Side-chain replacements in a minibinder against a Kocuria lipoprotein

A phenylalanine in a loop offers its aromatic ring at this site, among strand residues and many acidic side chains. It belongs to the target, an LppP/LprE family lipoprotein from Kocuria, possibly represented here by one domain. Every structure below is predicted, and every binding outcome is computed from those structures rather than measured.

Target sequence: MNSKQIRSTAIATGAASLLFLGSGVAAQAAPACPGTDPTDPYEADQAAAAEKCDGLTGQEAFDKKADDLPDSDDGHYTWTADSGIADTEHYDPCDGLSAITVSYATDEGVPAGSPGYFIVMLFHDGEYLGTDTAEAYEWTPEIERVDDDTLSIEYPYGHRDDAVGFEGTTESTFTWDEASDSVEHSGEFPDTF

Starting minibinder, 86 residues: MSKEELIKELIKLTEETLKKAEGDKELKEILNNILEMIEKGEYKEVRKQVKKEENLAYVIKFNGDFWQKIGKLLKKMNKILIKLIK

A model of the two together, with the target as the first chain:
Amino acid sequence: MNSKQIRSTAIATGAASLLFLGSGVAAQAAPACPGTDPTDPYEADQAAAAEKCDGLTGQEAFDKKADDLPDSDDGHYTWTADSGIADTEHYDPCDGLSAITVSYATDEGVPAGSPGYFIVMLFHDGEYLGTDTAEAYEWTPEIERVDDDTLSIEYPYGHRDDAVGFEGTTESTFTWDEASDSVEHSGEFPDTF
Amino acid sequence: MSKEELIKELIKLTEETLKKAEGDKELKEILNNILEMIEKGEYKEVRKQVKKEENLAYVIKFNGDFWQKIGKLLKKMNKILIKLIK
Repeated sequence: MNSKQIRSTAIATGAASLLFLGSGVAAQAAPACPGTDPTDPYEADQAAAAEKCDGLTGQEAFDKKADDLPDSDDGHYTWTADSGIADTEHYDPCDGLSAITVSYATDEGVPAGSPGYFIVMLFHDGEYLGTDTAEAYEWTPEIERVDDDTLSIEYPYGHRDDAVGFEGTTESTFTWDEASDSVEHSGEFPDTF
Repeated sequence: MSKEELIKELIKLTEETLKKAEGDKELKEILNNILEMIEKGEYKEVRKQVKKEENLAYVIKFNGDFWQKIGKLLKKMNKILIKLIK
């Protein structure tokens, strides 16, 4: 049985106990207020942090810059706020070098494997810097915020037919350089489209 | 274009990029090595290096006009290399 079942906390109610149809039950019966959408588990914390620095949440930052992401020359992908799906796990609205992974949404619905179009947006102190690569790449990257000024990104390659996994990864390290007010890169980029 | 014409255009773009790389010693060394690889006919290796430099220029292009200009030239070189390799 696949227990990514949600934690069964769908019973987030003592509702079993009693339908005292009091005000509390009505509030639980309409749980999904706009500000409580669980599709982005980082949004509430980011909103609180962003208020302190007059910054943006990760979703807001993506929406604002989605049209600036590098499109393909041949029309295979065109980034917009609607065509991109942002993963804001490693984004910081206020401080340091942070990132948003963007995947290209497809109208075929279920991703059949892992291939797609991916790119990473880079930010420093909440300001957008650009992307990790000049063009999208095929597999989901793995990001680590090593410290406030250092990101490590691993790029899978060599996907095996019929198998789960890859032959290996290439790794890029992005480091903020205060002296030049810019990002330094070391390591290897992925193959891109 | 013929293969010969593509190679001539690639050399021209590489030399133009080298002129604009004034003030960046490491980039100049890389571009000179690229010219050597073009002369040896090693276009797959040239493209690999050009894409690396294009990504790097793109990542830091928001920090000045220099890298924006370099990045545009590298992108043109890559488009020619795609045709040469096919």

That ring is target Phe189, touched at the start by Lys52 and Asn55 of the binder's helix 3. The binder loop that follows reaches target Phe174 and Leu129. Each trial makes one replacement in the reference, meaning the best design so far.

Trial 1. K51L leaves the predicted grip on the target about as tight as before. Binder Lys51, in helix 3, hydrogen bonds to target Thr192, which a leucine side chain cannot do. The variant has no reliable placement, so contacts cannot explain the tie. Lysine stays.

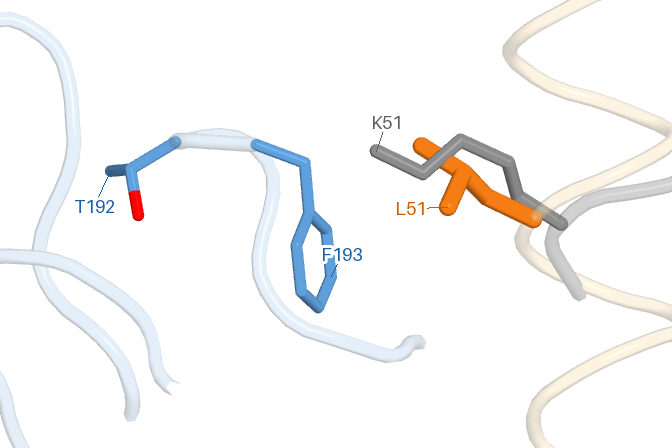
K51L beside target Thr192 and Phe193, with the old side chain gray, the new one orange and target residues blue. Here and below, any dashes link polar atoms that lie close in one sampled model; a bond that most other predictions lack is treated as absent in the text.

Trial 2. I60W gives a weaker predicted binder than the reference. Ile60, in the binder loop, only grazes target Val183, and the variant's position is uncertain. The large indole may be hard to accommodate here, and it is dropped.

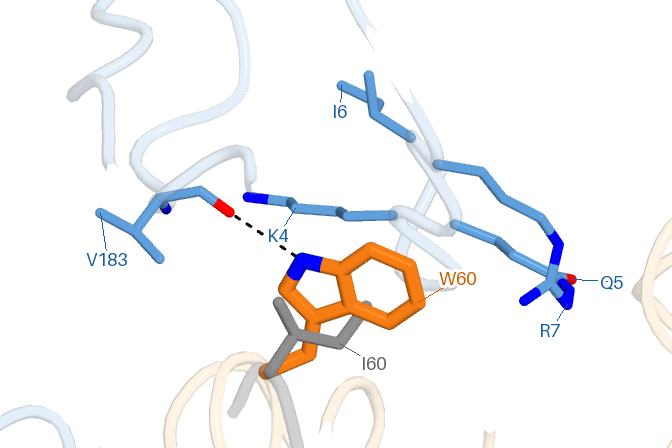
I60W with target Lys4, Gln5, Ile6, Arg7 and Val183.

Trial 3. N55Y is predicted to be detrimental to binding. From helix 3, binder Asn55 rests against target Thr133 and Phe189 and hydrogen bonds to the Ala134 backbone. Tyrosine yields no dependable arrangement, perhaps because its ring cannot fit where the compact amide does. Asparagine stays.

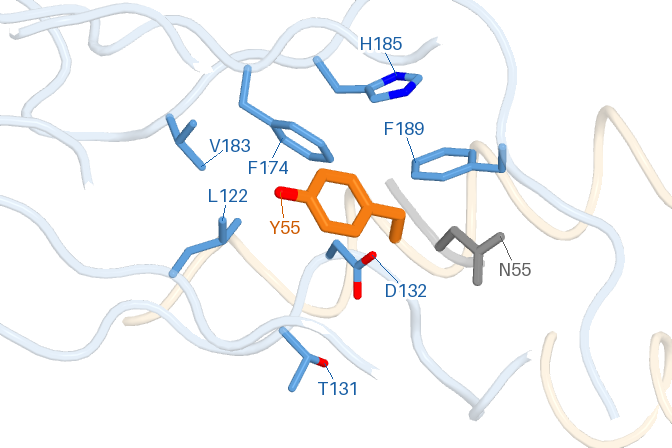
N55Y among target residues including Phe174, His185 and Phe189.

Trial 4. I60N places above the reference in computed binding. Binder residue 60 gives up its faint touch on target Val183 and finds no stable partner. Elsewhere, binder Tyr58 gains a hydrogen bond to target Thr131, while binder Leu56 and Val59 leave target His185 and Val183, respectively. A small polar residue may let the loop settle differently. I60N is carried forward.

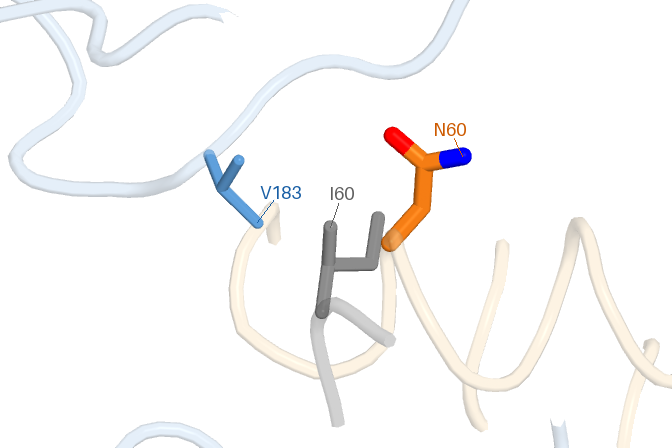
I60N beside target Val183.

Trial 5. Carrying N63D, the binder is greatly impaired in predicted binding. Its loop residue Asn63 hydrogen bonds to target Ser182, whereas the variant cannot be placed with confidence. Target Asp181 and Glu184 plausibly repel the added negative charge. The reference stands.

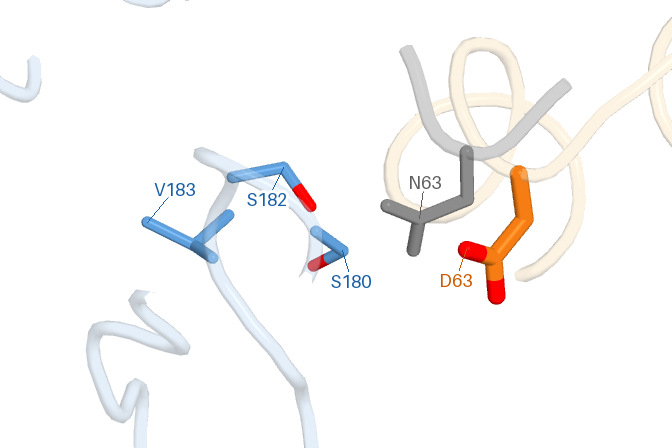
N63D with target Ser180, Ser182 and Val183.

Trial 6. V59M sends predicted affinity sharply down. Val59, in the binder loop, now lies against target Phe174 and Phe189. Methionine is also hydrophobic but gives no trustworthy complex, suggesting that a long, flexible chain fits this patch poorly. It is discarded.

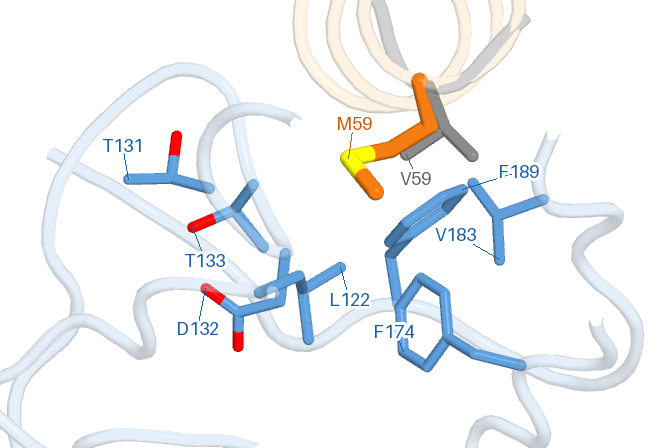
V59M laid onto the earlier design's pose, with target residues including Leu122, Phe174 and Phe189.

Trial 7. N63K makes the modelled grip far tighter. In place of asparagine's hydrogen bond to target Ser182, binder Lys63 lies along that serine, hydrogen bonds to the Val183 backbone and forms a salt bridge with Glu184. Together with N63D, this suggests that the acidic stretch favors positive charge. N63K joins the reference.

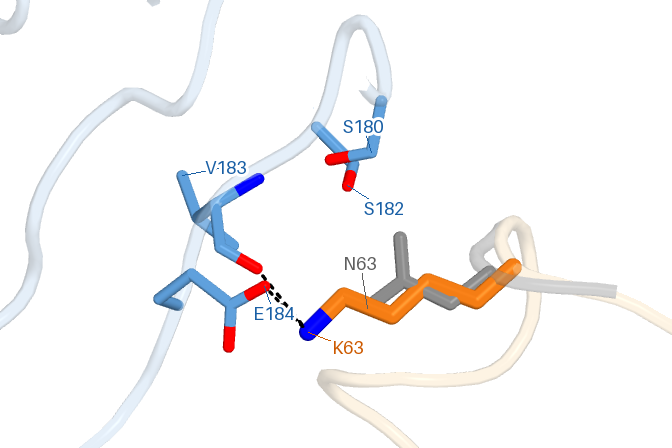
N63K with target Ser180, Ser182, Val183 and Glu184.

Trial 8. N55L produces a much weaker binder in the prediction. Leucine is close to asparagine in size but lacks the amide that can bond to the target's Ala134 backbone, and no clear binding position emerges. Since tyrosine also loses ground, polarity probably matters here as well as size. Binder Asn55 is retained.

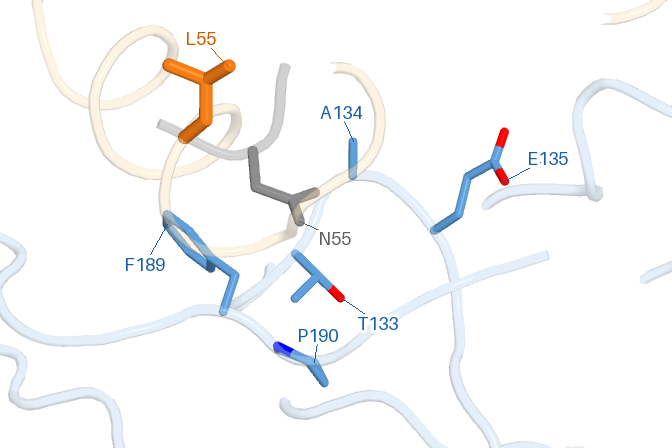
N55L laid onto the earlier design's pose, with target residues including Thr133, Ala134 and Phe189.

Trial 9. N78S is expected to be roughly neutral for binding. Binder Asn78, in helix 4, hydrogen bonds to target Asp73, which the shorter serine hardly reaches. That bond apparently contributes little on its own, and the reference is unchanged.

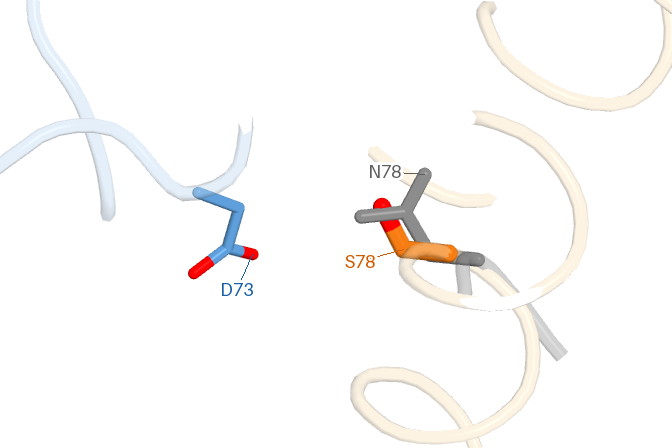
N78S beside target Asp73.

Trial 10. I82W falls below the reference in computed binding. In helix 4, binder Ile82 touches target Asp73 and Asp74, while tryptophan keeps only Asp74. Hydrogen bonds disappear between binder Arg47 and the target's Phe193 backbone, and between binder Asn78 and target Asp73. Binder Glu54 also nears the like-charged target Glu135. The bulky ring may disturb the wider fit, and isoleucine stays.

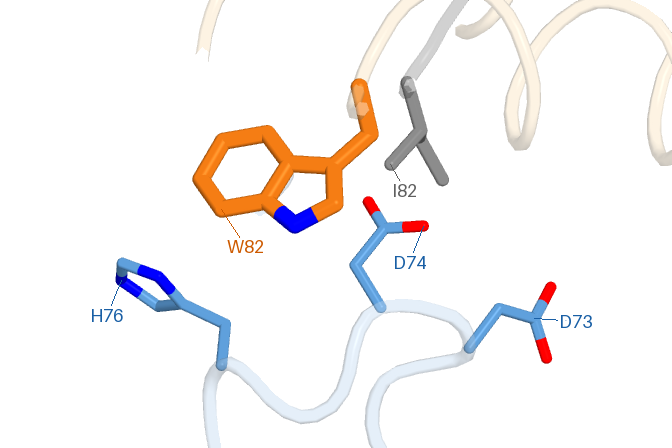
I82W with target Asp73, Asp74 and His76.

Trial 11. With V59P, the binder is improved in predicted binding. Valine contacts target Phe174 and Phe189, while proline meets Leu122, Asp132 and Phe174 as the binder shifts. Binder Tyr58 trades its packing and hydrogen bond with target Thr131 for a bond between their backbones, and binder Asn60 reaches target Ser182. Proline's ring may hold the loop in a useful shape, outweighing a lost salt bridge from binder Lys52 to target Asp191 and the approach of binder Glu54 to target Glu135. V59P is kept.

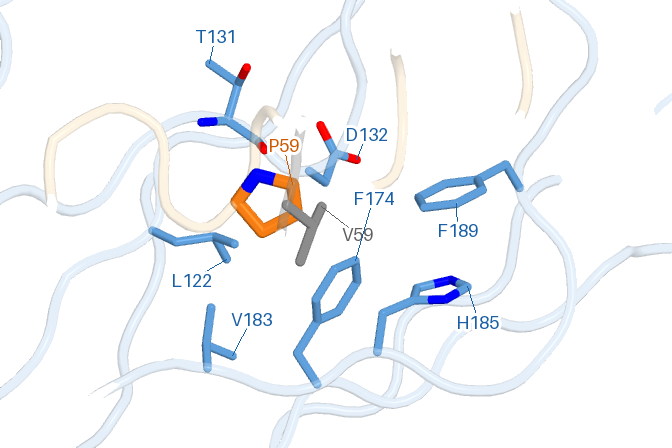
V59P among target residues including Leu122, Asp132, Phe174 and Phe189.

Trial 12. Y58N lowers predicted affinity steeply. At the end of helix 3, binder Asn58 keeps tyrosine's backbone bond to target Thr131 and its contacts with Thr133 and Ala134, and even adds hydrogen bonds. However, the binder shifts: its Lys51 loses bonds to target Thr192 and Phe193, although its Lys75 pairs with target Glu135. New polar contacts seemingly cannot substitute for the ring, so tyrosine remains.

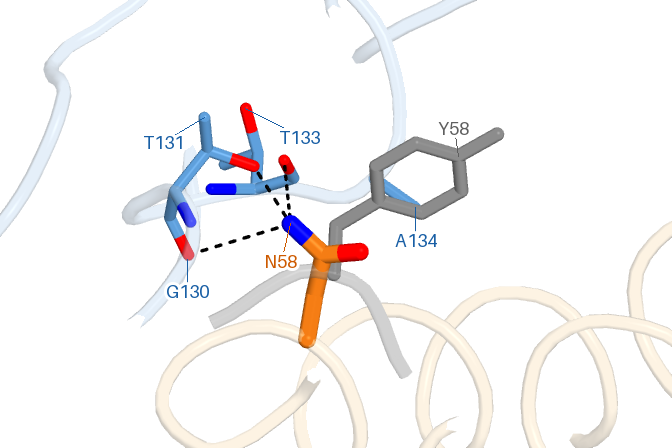
Y58N with target Gly130, Thr131, Thr133 and Ala134.

Trial 13. N60M leaves the modelled grip far looser. By now, binder Asn60 nestles against target Ser182 and Val183 and hydrogen bonds to the latter's backbone. Methionine lacks the amide, and its complex is unresolved. Asparagine stays, its advantage over each hydrophobic residue tried suggesting a need for a small polar group.

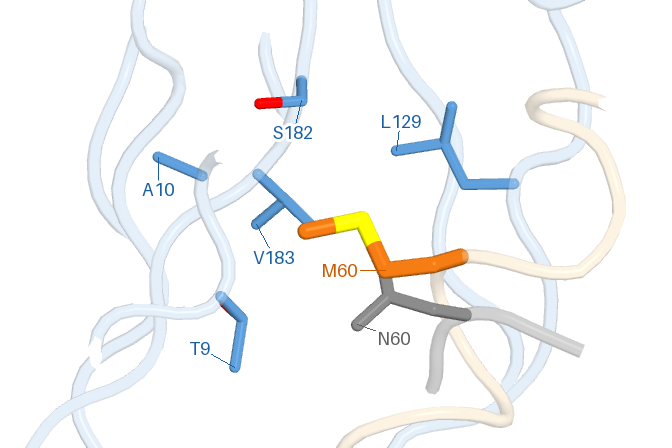
N60M with target residues including Leu129, Ser182 and Val183.

Trial 14. F62N yields a stronger predicted binder than the reference. In the binder loop, Phe62 leans on target Asp68, Tyr128 and Leu129. Asparagine keeps the last two contacts and the backbone pairing with Leu129, and adds a hydrogen bond to the Tyr128 backbone. Binder Lys63 gains a bond to the target's Asp181 backbone, while binder Pro59 leaves target Asp132. The new bonds may outweigh the lost packing, and F62N is adopted.

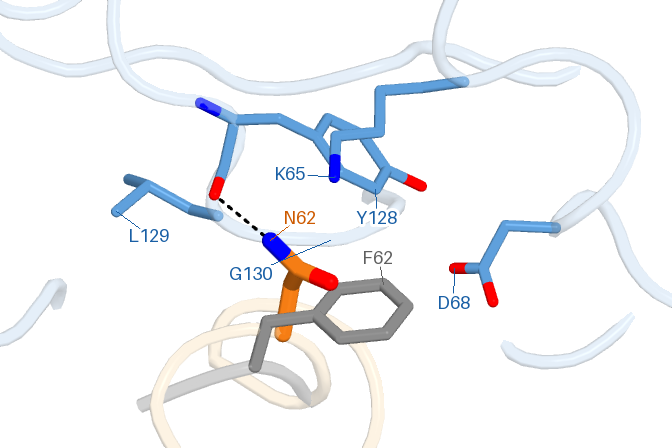
F62N with target residues including Asp68, Tyr128 and Leu129.

Trial 15. E53R is expected to harm binding. Binder Glu53, in helix 3, forms a salt bridge with target Arg7, whereas arginine makes no lasting contact. Losing that pair is the likely cost: even an acidic target has spots that favor a negative partner. Glutamate stays.

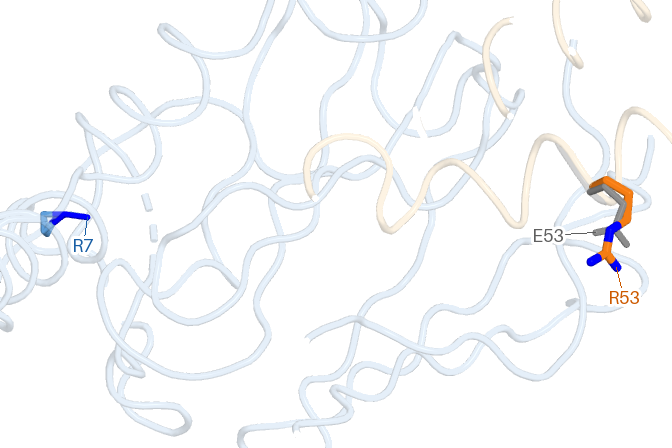
E53R beside target Arg7.

Trial 16. F66Y comes out about level with the reference in computed binding. Neither ring at this helix 4 position consistently touches the target. Binder Lys61 gains a hydrogen bond to the target's Asp68 backbone without evident benefit, and the replacement is not kept.

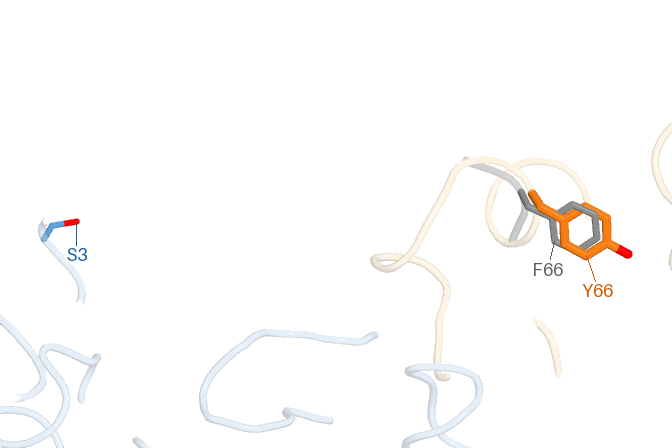
F66Y with target Ser3.

Trial 17. Bearing Y58L, the binder is severely impaired in predicted binding. Its Tyr58 covers target Pro70, Thr133 and Ala134 and pairs with the Thr131 backbone, but leucine retains only Ala134. The binder moves, separating its Pro59 from target Phe174 and its Asn60 from target Ser182 and the Val183 backbone. Tyrosine, which stays, appears to help seat the neighboring loop.

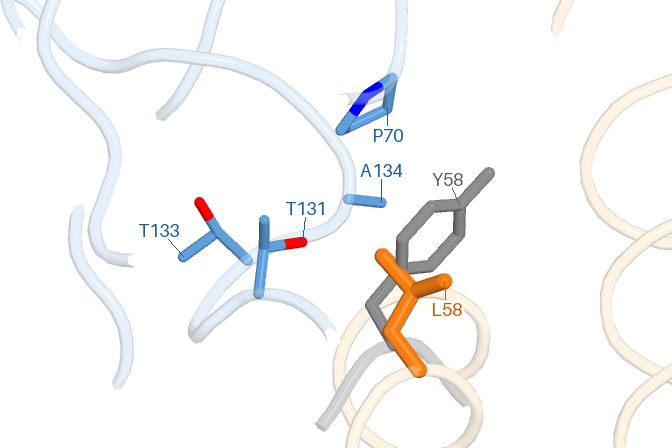
Y58L with target Pro70, Thr131, Thr133 and Ala134.

Trial 18. P59V brings predicted affinity down. The restored valine touches target Phe189 as well as Phe174, and the shifted binder recovers its Lys52 salt bridge and earlier Tyr58 contacts. However, binder Lys51 loses its bond to target Thr192, and binder Leu56 leaves target His185. This again suggests that proline helps through loop shape, and it is retained.

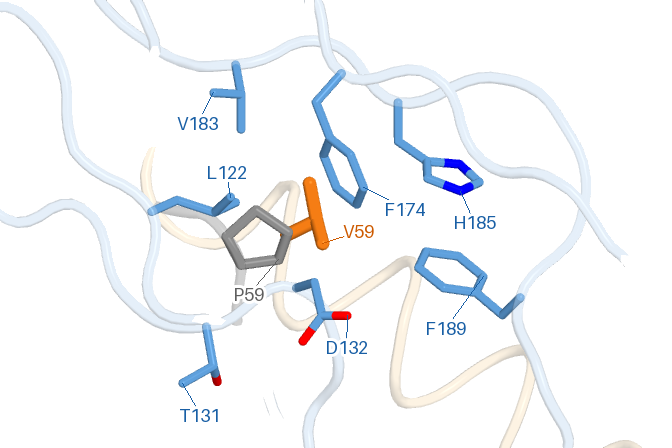
P59V among target residues including Thr131, Phe174, His185 and Phe189.

The best design overall carries V59P, I60N, F62N and N63K, and is predicted to bind far better than the start, with a confidently modelled interface.

Final sequence: MSKEELIKELIKLTEETLKKAEGDKELKEILNNILEMIEKGEYKEVRKQVKKEENLAYPNKNKGDFWQKIGKLLKKMNKILIKLIK

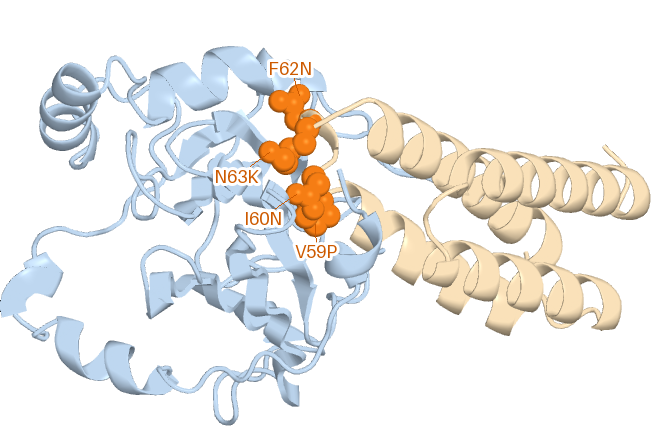
The final complex, with the target pale blue, the binder pale orange and side chains that differ from the start as orange spheres.

The predictions favor an interface carried by the binder's helix 3 and the following loop. In the helix, they favor glutamate at 53 facing target Arg7, asparagine at 55 bonding to the target's Ala134 backbone, and tyrosine at 58 across target Pro70, Thr133 and Ala134. In the loop, they favor a compact proline at 59 against target Phe174, small amides at 60 and 62 that bond to the target backbone at Val183 and Tyr128, and a positive lysine at 63, whose final salt bridge is with target Asp181.

Binder positions 51, 66 and 78 tolerate the replacements tried without predicted gain. The predictions disfavor hydrophobic replacements at 55 and 60, a long chain at 59, extra bulk at 82, loss of the ring at 58, positive charge at 53 and negative charge at 63.